# Fitting a minibinder to a Morganellaceae beta-ketoacyl synthase

The binder covers a largely helical surface on a beta-ketoacyl synthase from Morganellaceae, where leucine, isoleucine and aromatic side chains lie among polar residues and loops. Every structure and outcome here is computed, and none is measured.

Target sequence: MRFSIDILDRTALAPGLTTTEEWLAWSRQSAPVISAAHPLPKCSELPMMMARRLNSGSRLAVNCGLEMLRKHPSVDAIVFSSRHGELERNYRILSELATKKTASPTNFTMSVHNAAVGTLAIIAKSTVPTSSVSAGKESFQQGLFEVLSLLHGGHKCVLFVDFDGAIPDVYQPVLPDGTPFPPYACALVLTKGTQWSCTAQPVVPASSEQSNLPQSLQFLNGLLNAQNQFHVTGDTHRWNWQGN

Starting binder sequence: MSEKKPEAFSEEFVDNIQKAQEQGEPFSLKPKKEDDNPIIILSAKFKDKDGKKKTSRAKIDLKDGTSTVSVEDD

Backbone model:
């Protein structure tokens, strides 16, 4: 399998990583890591009242999305991907129910029906088609396939955001050993083109567990190192990227 | 448009939780493993309109954040 794509713009947010300079310094490390000990970035595209109502991952994702929509009015479709899906949102709903904090009908309806991509569309007052993809460790790659489907179906410019939020602390007693990855978001503005080519290579699953980074941050690391070639790991495939 | 409905938190589930709240039943929201899979589960007991005791449950799966609900007779 082979495909190609143009990247018009990108932005990303993670603890301690807001600016292009910070992300560049991060990518130059031999084994880039993101520390949950650093504060979450300020979300300057969001009104303060709205930022405070969003879960950590959704806040970063919506802020990155707003920045890209502001810079690229030609975006005509939006795709979000996430490994853990709406985990933070669904936990908040159950937590409110469990504490007998019955939200007003308006608050409960917004919590149940407004996934991160929907929240972005509402705040941006955008009517373009939106979709969300969740496929575990392959979530970013499956989101890219959704983007390709939209581009081949006639869309011209797609905003793609990969994100995840914090895993709620209530999970801690049942978590396997290993620290949950901190909240992050990575946004790409994508069009048809040949700037970057990707080929899939089947791999033994045990060897594919070489990175603790989500796929989108592996991808970002490859882009920022200015290498003409890099790879992104998945469950059963290695995704080889080539610059042209 | 194919849609993945957010069926886990249906009107029926919300109604059952509201009945449990009106009936003064305590709620629990606990971590658990099912077949080595981490979940969070809410359990609420209530009586239906016929006075029959039931338990409503909602689960959130860690792997992909999916939510499921069920209702069982006691």
């Amino acid at each position: 399998m082979r495909f190609s794509i143009d990247i018009l713009d990108r932005t990303a947010l993670a603890p301690g990583l807001t600016t292009t300079e910070e992300w560049l310094a991060w990518s130059r490390q031999s084994a880039p890591v993101i520390s949950a000990a650093h504060p979450l970035p300020k979300c300057s595209e969001l009104p303060m009242m709205m930022a405070r109502r969003l879960n950590s991952g959704s806040r970063l994702a919506v802020n990155c999305g707003l920045e890209m929509l502001r810079k690229h009015p030609s975006v005509d479709a939006i795709v979000f991907s996430s490994r853990h899906g709406e985990l933070e949102r669904n936990y908040r709903i159950l937590s409110e129910l469990a504490t007998k904090k019955t939200a007003s009908p308006t608050n409960f309806t917004m919590s149940v029906h407004n996934a991160a991509v929907g929240t972005l569309a509402i705040i941006a007052k955008s009517t373009v088609p939106t979709s969300s993809v969740s496929a575990g460790k392959e979530s970013f790659q499956q989101g890219l396939f959704e983007v390709l489907s939209l581009l081949h179906g006639g869309h011209k410019c797609v905003l793609f955001v990969d994100f995840d939020g914090a895993i709620p602390d209530v999970y801690q007693p049942v978590l396997p050993d290993g620290t949950p990855f901190p909240p992050y978001a990575c946004a790409l503005v994508l069009t048809k083109g040949t700037q970057w080519s990707c080929t899939a290579q089947p791999v033994v699953p045990a060897s594919s567990e070489q990175s603790n980074l989500p796929q989108s941050l592996q991808f970002l690391n490859g882009l920022l190192n200015a290498q003409n070639q890099f790879h992104v790991t998945g469950d059963t495939h290695r995704w080889n990227w080539q610059g042209n | 448009m194919s849609e993945k409905k957010p069926e886990a938190f249906s009107e029926e589930f919300v109604d059952n939780i509201q009945k449990a709240q009106e009936q003064g039943e305590p709620f629990s929201l606990k971590p658990k493993k099912e077949d080595d899979n981490p979940i969070i589960i809410l359990s609420a007991k209530f009586k239906d309109k016929d006075g029959k005791k039931k338990t409503s449950r909602a689960k959130i799966d860690l792997k992909d954040g999916t939510s499921t609900v069920s209702v069982e007779d006691d």

The 74-residue binder presents a helix and several strands to this surface. Target residues discussed here are numbered 83 or above, and all lower numbers belong to the binder. Each step mutates the parent, meaning the top-ranked design at that point, and is compared with it.

## Step 1: A58K

A58K ranks far worse than the parent. The alanine, on the binder's third strand, rests against target L94, whereas the lysine variant cannot be placed reliably. A long, charged side chain probably fits poorly in this close hydrophobic contact.

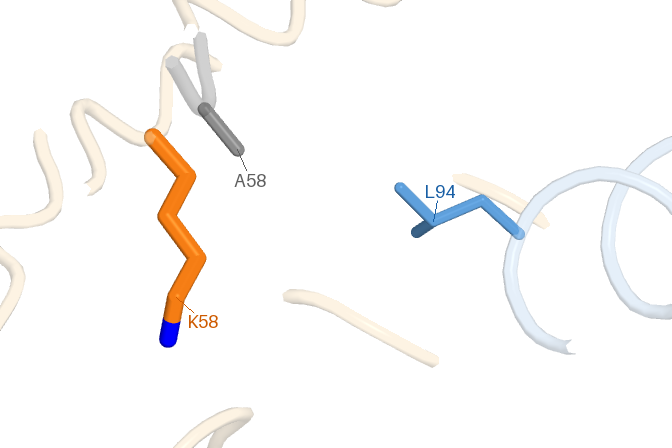
A58K beside target L94, with the old side chain gray, the new one orange and target residues blue. Here and below, any dashes link polar atoms that lie close in one sampled model; only those that persist from model to model count as bonds in the text.

## Step 2: Q21H

With Q21H, the design ranks far worse. The glutamine on the binder's helix only grazes target L97, K100 and T102, and histidine leaves the binding mode uncertain. Such light contacts do not explain so large a drop.

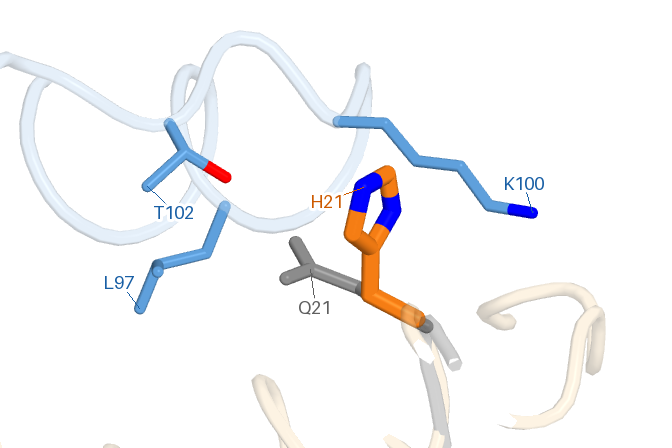
Q21H laid onto the earlier pose, near target L97, K100 and T102.

## Step 3: I39L

I39L also ranks far worse. I39, on the second strand, just brushes target Y171, and the leucine variant finds no dependable placement. The contacts offer little explanation, though strands generally favor beta-branched residues such as isoleucine over leucine.

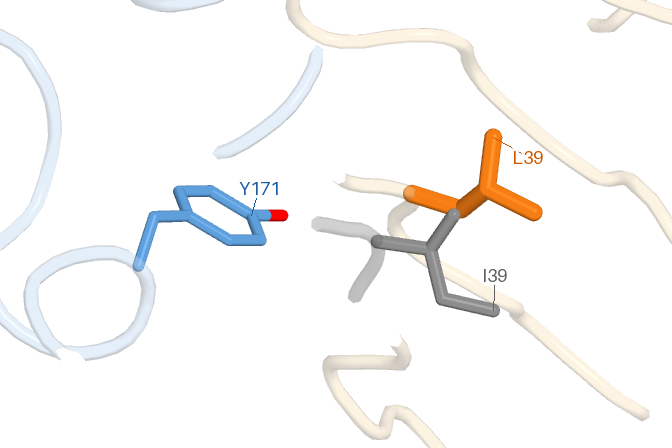
I39L near target Y171.

## Step 4: V14F + V69D

V14F + V69D ranks better and becomes the parent. On the binder's helix, valine touched target F108, while the larger phenylalanine reaches I93, L97 and P105. Binder I17, Q18 and Q21 also settle against P105. Position 69, on the fourth strand, makes no lasting target contact as either residue. Better filling of a hydrophobic patch by F14 is a plausible explanation, but the two mutations are not tested separately.

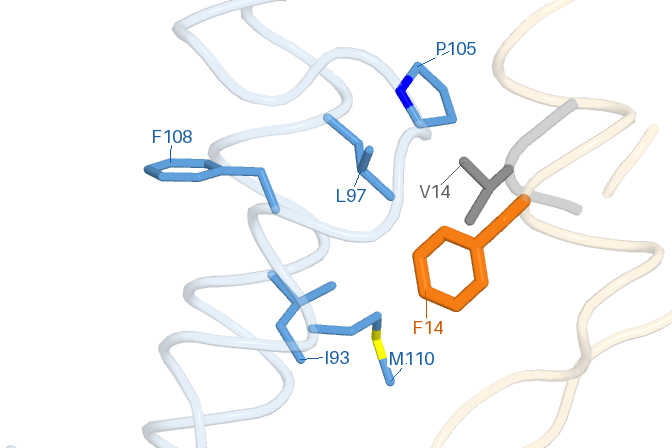
V14F among target I93, L97, P105, F108 and M110.

## Step 5: E7W + D61I

This pair, E7W + D61I, ranks far worse. In the parent, loop residue E7 lightly touches target R89, and D61 on the third strand skims L87 and Y171. The variant has no trustworthy bound structure. Both mutations trade a negative charge for a hydrophobic group, and losing an attraction to R89 may contribute.

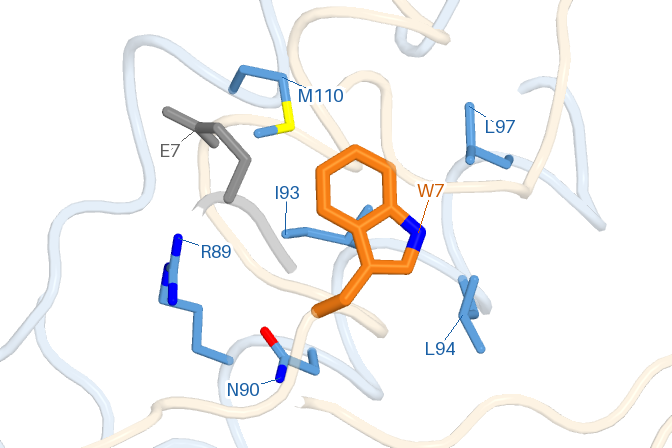
E7W laid onto the earlier pose, near target R89, N90, I93, L94, L97 and M110.

## Step 6: F27I

F27I ranks better and is carried forward. The loop phenylalanine lay against target L97, A98 and K100, and isoleucine keeps only A98. Elsewhere, binder K5 gains target N114 and A8 gains N90, while I17 and Q21 lose P105 and I40 loses Y91. A smaller hydrophobic residue may seat this edge more comfortably, though the contacts alone do not show why.

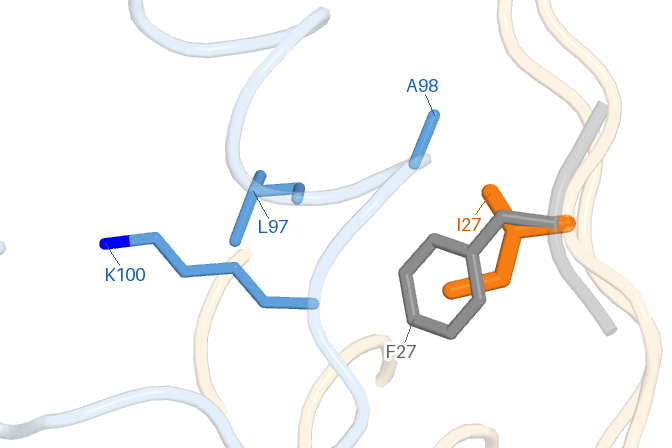
F27I beside target L97, A98 and K100.

## Step 7: K33I + G65W

Together, K33I + G65W rank worse. On the first strand, I33 keeps the lysine's contact with target V174 and adds Y171. On the fourth, G65 sat lightly against R83, H84, L87 and N90, but tryptophan meets N90, I93, L94 and V112 as the binder repositions. Binder F9 loses N90 and gains F108. The large ring may be displacing an arrangement that already fits.

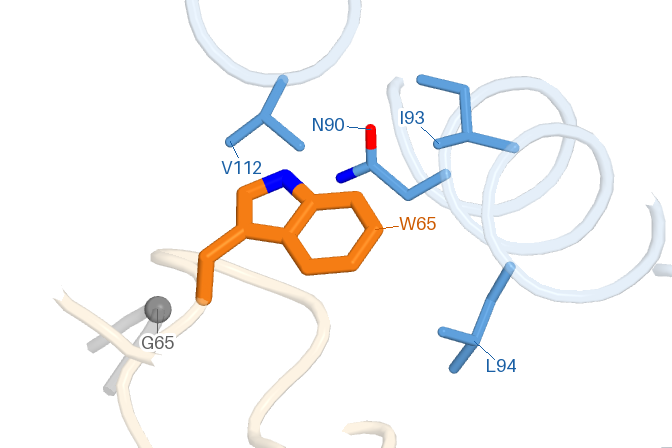
G65W with the old binder laid onto the new pose, near target N90, I93, L94 and V112.

## Step 8: L62G + K63A

The design ranks worse with L62G + K63A. Loop residue L62 nestled against target H84, I167 and Y171, while glycine only skims H84, L87 and Y171. A63 retains a faint touch on H84 but not the lysine's on R83 and G136. Lost hydrophobic packing at 62 is a likely cost, although either mutation could matter.

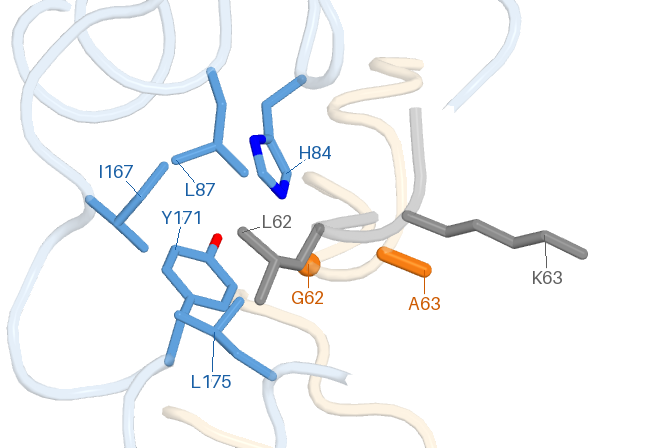
L62G + K63A near target H84, L87, I167, Y171 and L175.

## Step 9: E3K + I60F

E3K + I60F ranks far worse. I60, on the third strand, fitted among target L87, N90, Y91 and L94. Phenylalanine keeps the backbone hydrogen bond to Y171 but loses Y91 and L94, suggesting that a flat ring has the wrong shape here. The charge reversal at loop position 3, whose faint contact moves from N114 to S132, V133 and S134, may also contribute.

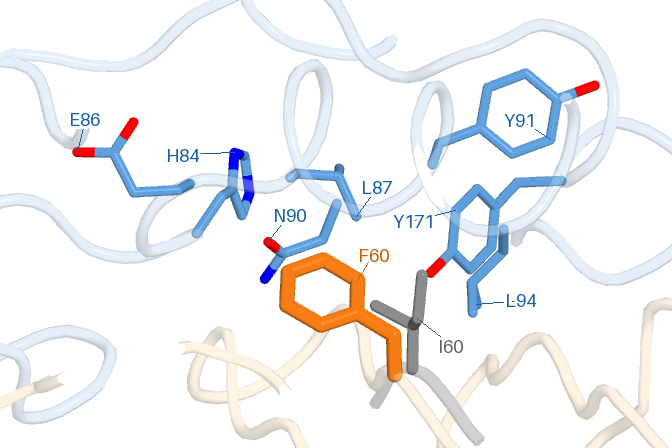
I60F among target H84, E86, L87, N90, Y91, L94 and Y171.

## Step 10: F9L + P31L

F9L + P31L ranks far worse, with no reliable placement on the target. In the parent, loop residue F9 covers target N90, I93 and L94, and P31 on the first strand meets V170, P173 and V174. Leucine keeps both sites hydrophobic, so the ring shape at one or both, or proline's rigidity, probably matters.

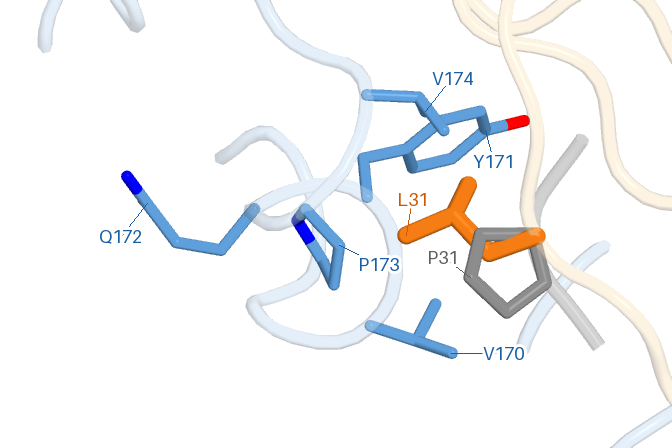
P31L laid onto the earlier pose, beside target V170, Y171, Q172, P173 and V174.

## Step 11: F9E + F14H

Combining F9E + F14H gives a design that ranks far worse. The parent's phenylalanines together cover target N90, I93, L94, L97 and F108, and without them the docking is unresolved. A carboxylate and a polar ring are likely poor partners for this mostly hydrophobic patch.

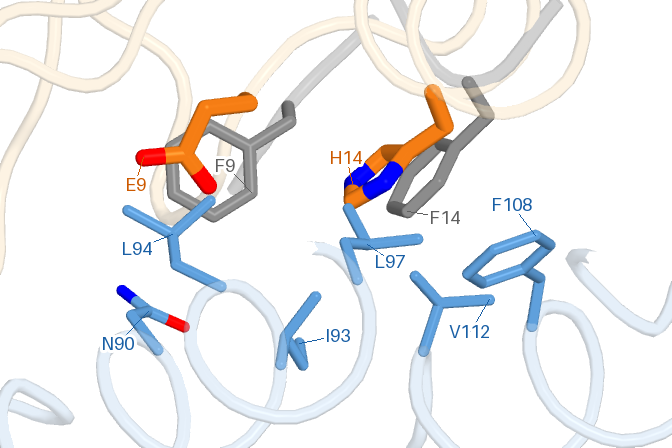
F9E + F14H laid onto the earlier pose, near target N90, I93, L94, L97, F108 and V112.

## Step 12: G65L

On its own, G65L ranks far worse. Where glycine lightly touched target R83, H84, L87 and N90, leucine presses against H84. The binder moves, and its P31 loses V170. As with tryptophan, the site seems to lack room for a bulky side chain, or may need glycine's backbone flexibility.

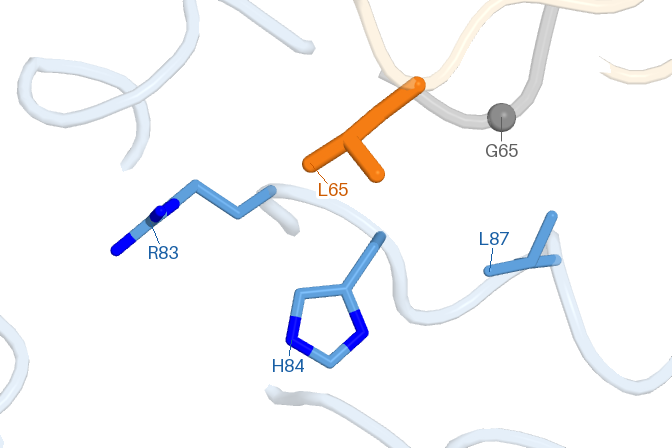
G65L near target R83, H84 and L87.

## Step 13: F13Y

F13Y ranks worse. Both rings lie on target L94 and L97 from the binder's helix, and the variant even adds contacts elsewhere, including a backbone hydrogen bond from K63 to target R83. The contacts do not settle the cause, but tyrosine's hydroxyl may be costly to bury near leucines.

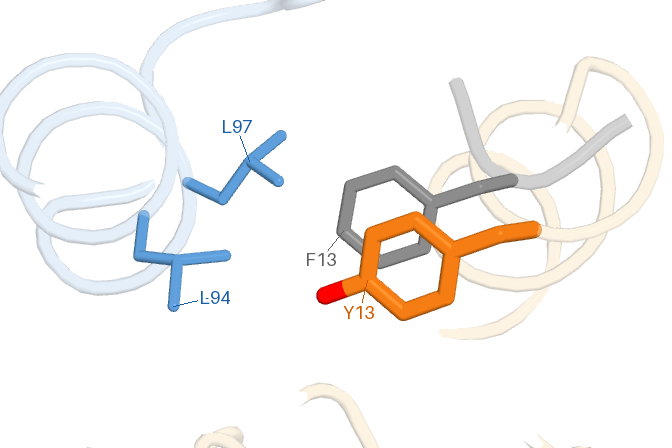
F13Y against target L94 and L97.

## Step 14: K5L + G65L

K5L + G65L ranks far worse. Loop position 5 trades target N114 for P105, and L65 now meets N90, L94 and V112. The binder is again displaced, with its F9 leaving N90 and I93. Since G65L alone ranks far worse too, this says little about K5L.

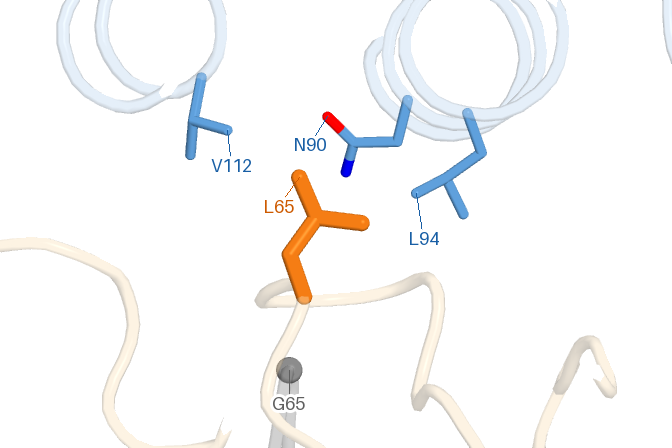
G65L with the old binder laid onto the new pose, near target N90, L94 and V112.

## Step 15: A58S + D64E

A58S + D64E ranks far worse despite its modest chemistry. Serine only grazes target L94, where alanine made firm contact. In the loop, D64 formed a backbone hydrogen bond with S134, whereas the longer glutamate merely brushes R83 and G136. The binder sits differently, and either change could be responsible. As in step 1, a polar residue at 58 may suit L94 poorly.

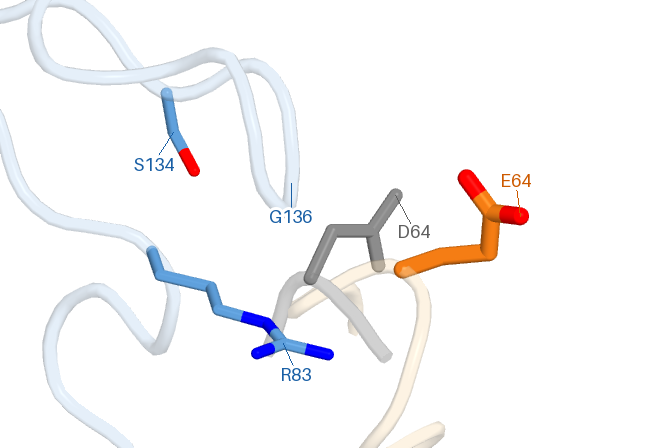
D64E near target R83, S134 and G136.

## Step 16: K32A + L62I

K32A + L62I ranks about level with the parent, which is retained. Position 32, on the first strand, scarcely contacts target V174 either way. I62 keeps Y171, exchanges I167 for L87 and makes a backbone hydrogen bond to H84. Set beside step 8, this suggests that either branched hydrophobic side chain can serve at 62. The binder's K5–N114 and A8–N90 contacts with the target disappear here, as in several lower-ranked variants, so their loss alone is a poor guide.

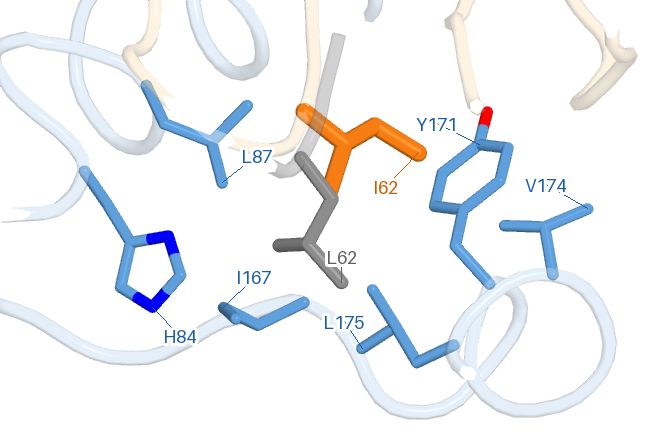
L62I among target H84, L87, I167, Y171, V174 and L175.

## Step 17: K5Q + I39V

K5Q + I39V ranks better and is kept. Where lysine touched target N114, Q5 lies against A115 and forms a backbone-to-backbone hydrogen bond with H113. V39 brushes Y171 as isoleucine did and, unlike the leucine of step 3, preserves beta branching. Along the binder's helix, E11 gains target T109 and both F14 and I17 meet P105, though Q21 loses a hydrogen bond to the L97 backbone. A better-anchored N-terminal loop may help, but neither mutation is isolated.

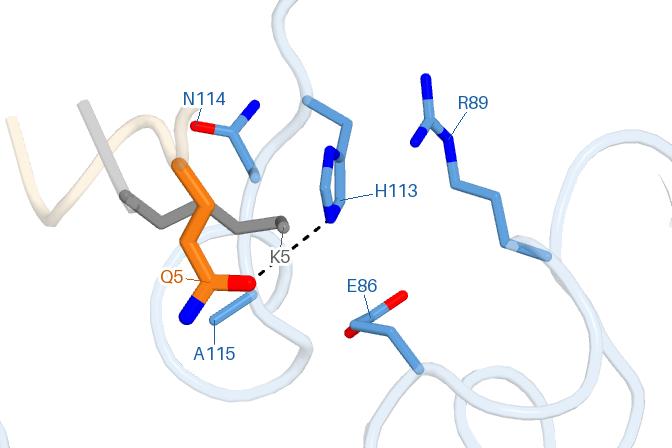
K5Q near target E86, R89, H113, N114 and A115.

## The resulting design

The best design carries K5Q + V14F + F27I + I39V + V69D. It ranks far better than the starting binder, and its interface is predicted with confidence.

Final binder sequence: MSEKQPEAFSEEFFDNIQKAQEQGEPISLKPKKEDDNPVIILSAKFKDKDGKKKTSRAKIDLKDGTSTDSVEDD

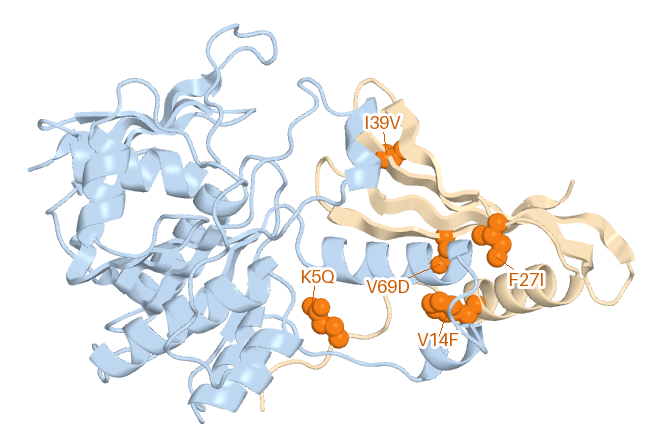
The whole final complex, with the target pale blue, the binder pale orange and side chains that differ from the start as orange spheres.

## What this target wants from a binder

The predictions favor close hydrophobic cover of the target helix bearing I93, L94, L97 and A98. Phenylalanines at binder positions 9, 13 and 14 supply much of it, with F14 extending to P105, F108 and T109. Alanine suits the contact between position 58 and L94, and isoleucine is preferred to phenylalanine at 27. Binder L29 and L42 add to this cover but were never varied.

Around target L87, Y91 and the stretch from I167 to V174, the models favor keeping binder I60, P31 and leucine or isoleucine at 62, with a beta-branched residue at 39. Polar contacts line the rim: binder Q5 with target H113, E7 in a salt bridge with R89, Q18 with S104 and T106, and S67 with N90.

The predictions argue against bulk at 65, histidine at 21, leucine at 39, and polar or charged replacements at 9, 13, 14 and 58, although several of these lessons rest on paired mutations. Throughout, they favor side chains that fit the existing binding mode over ones that add contacts by displacing it.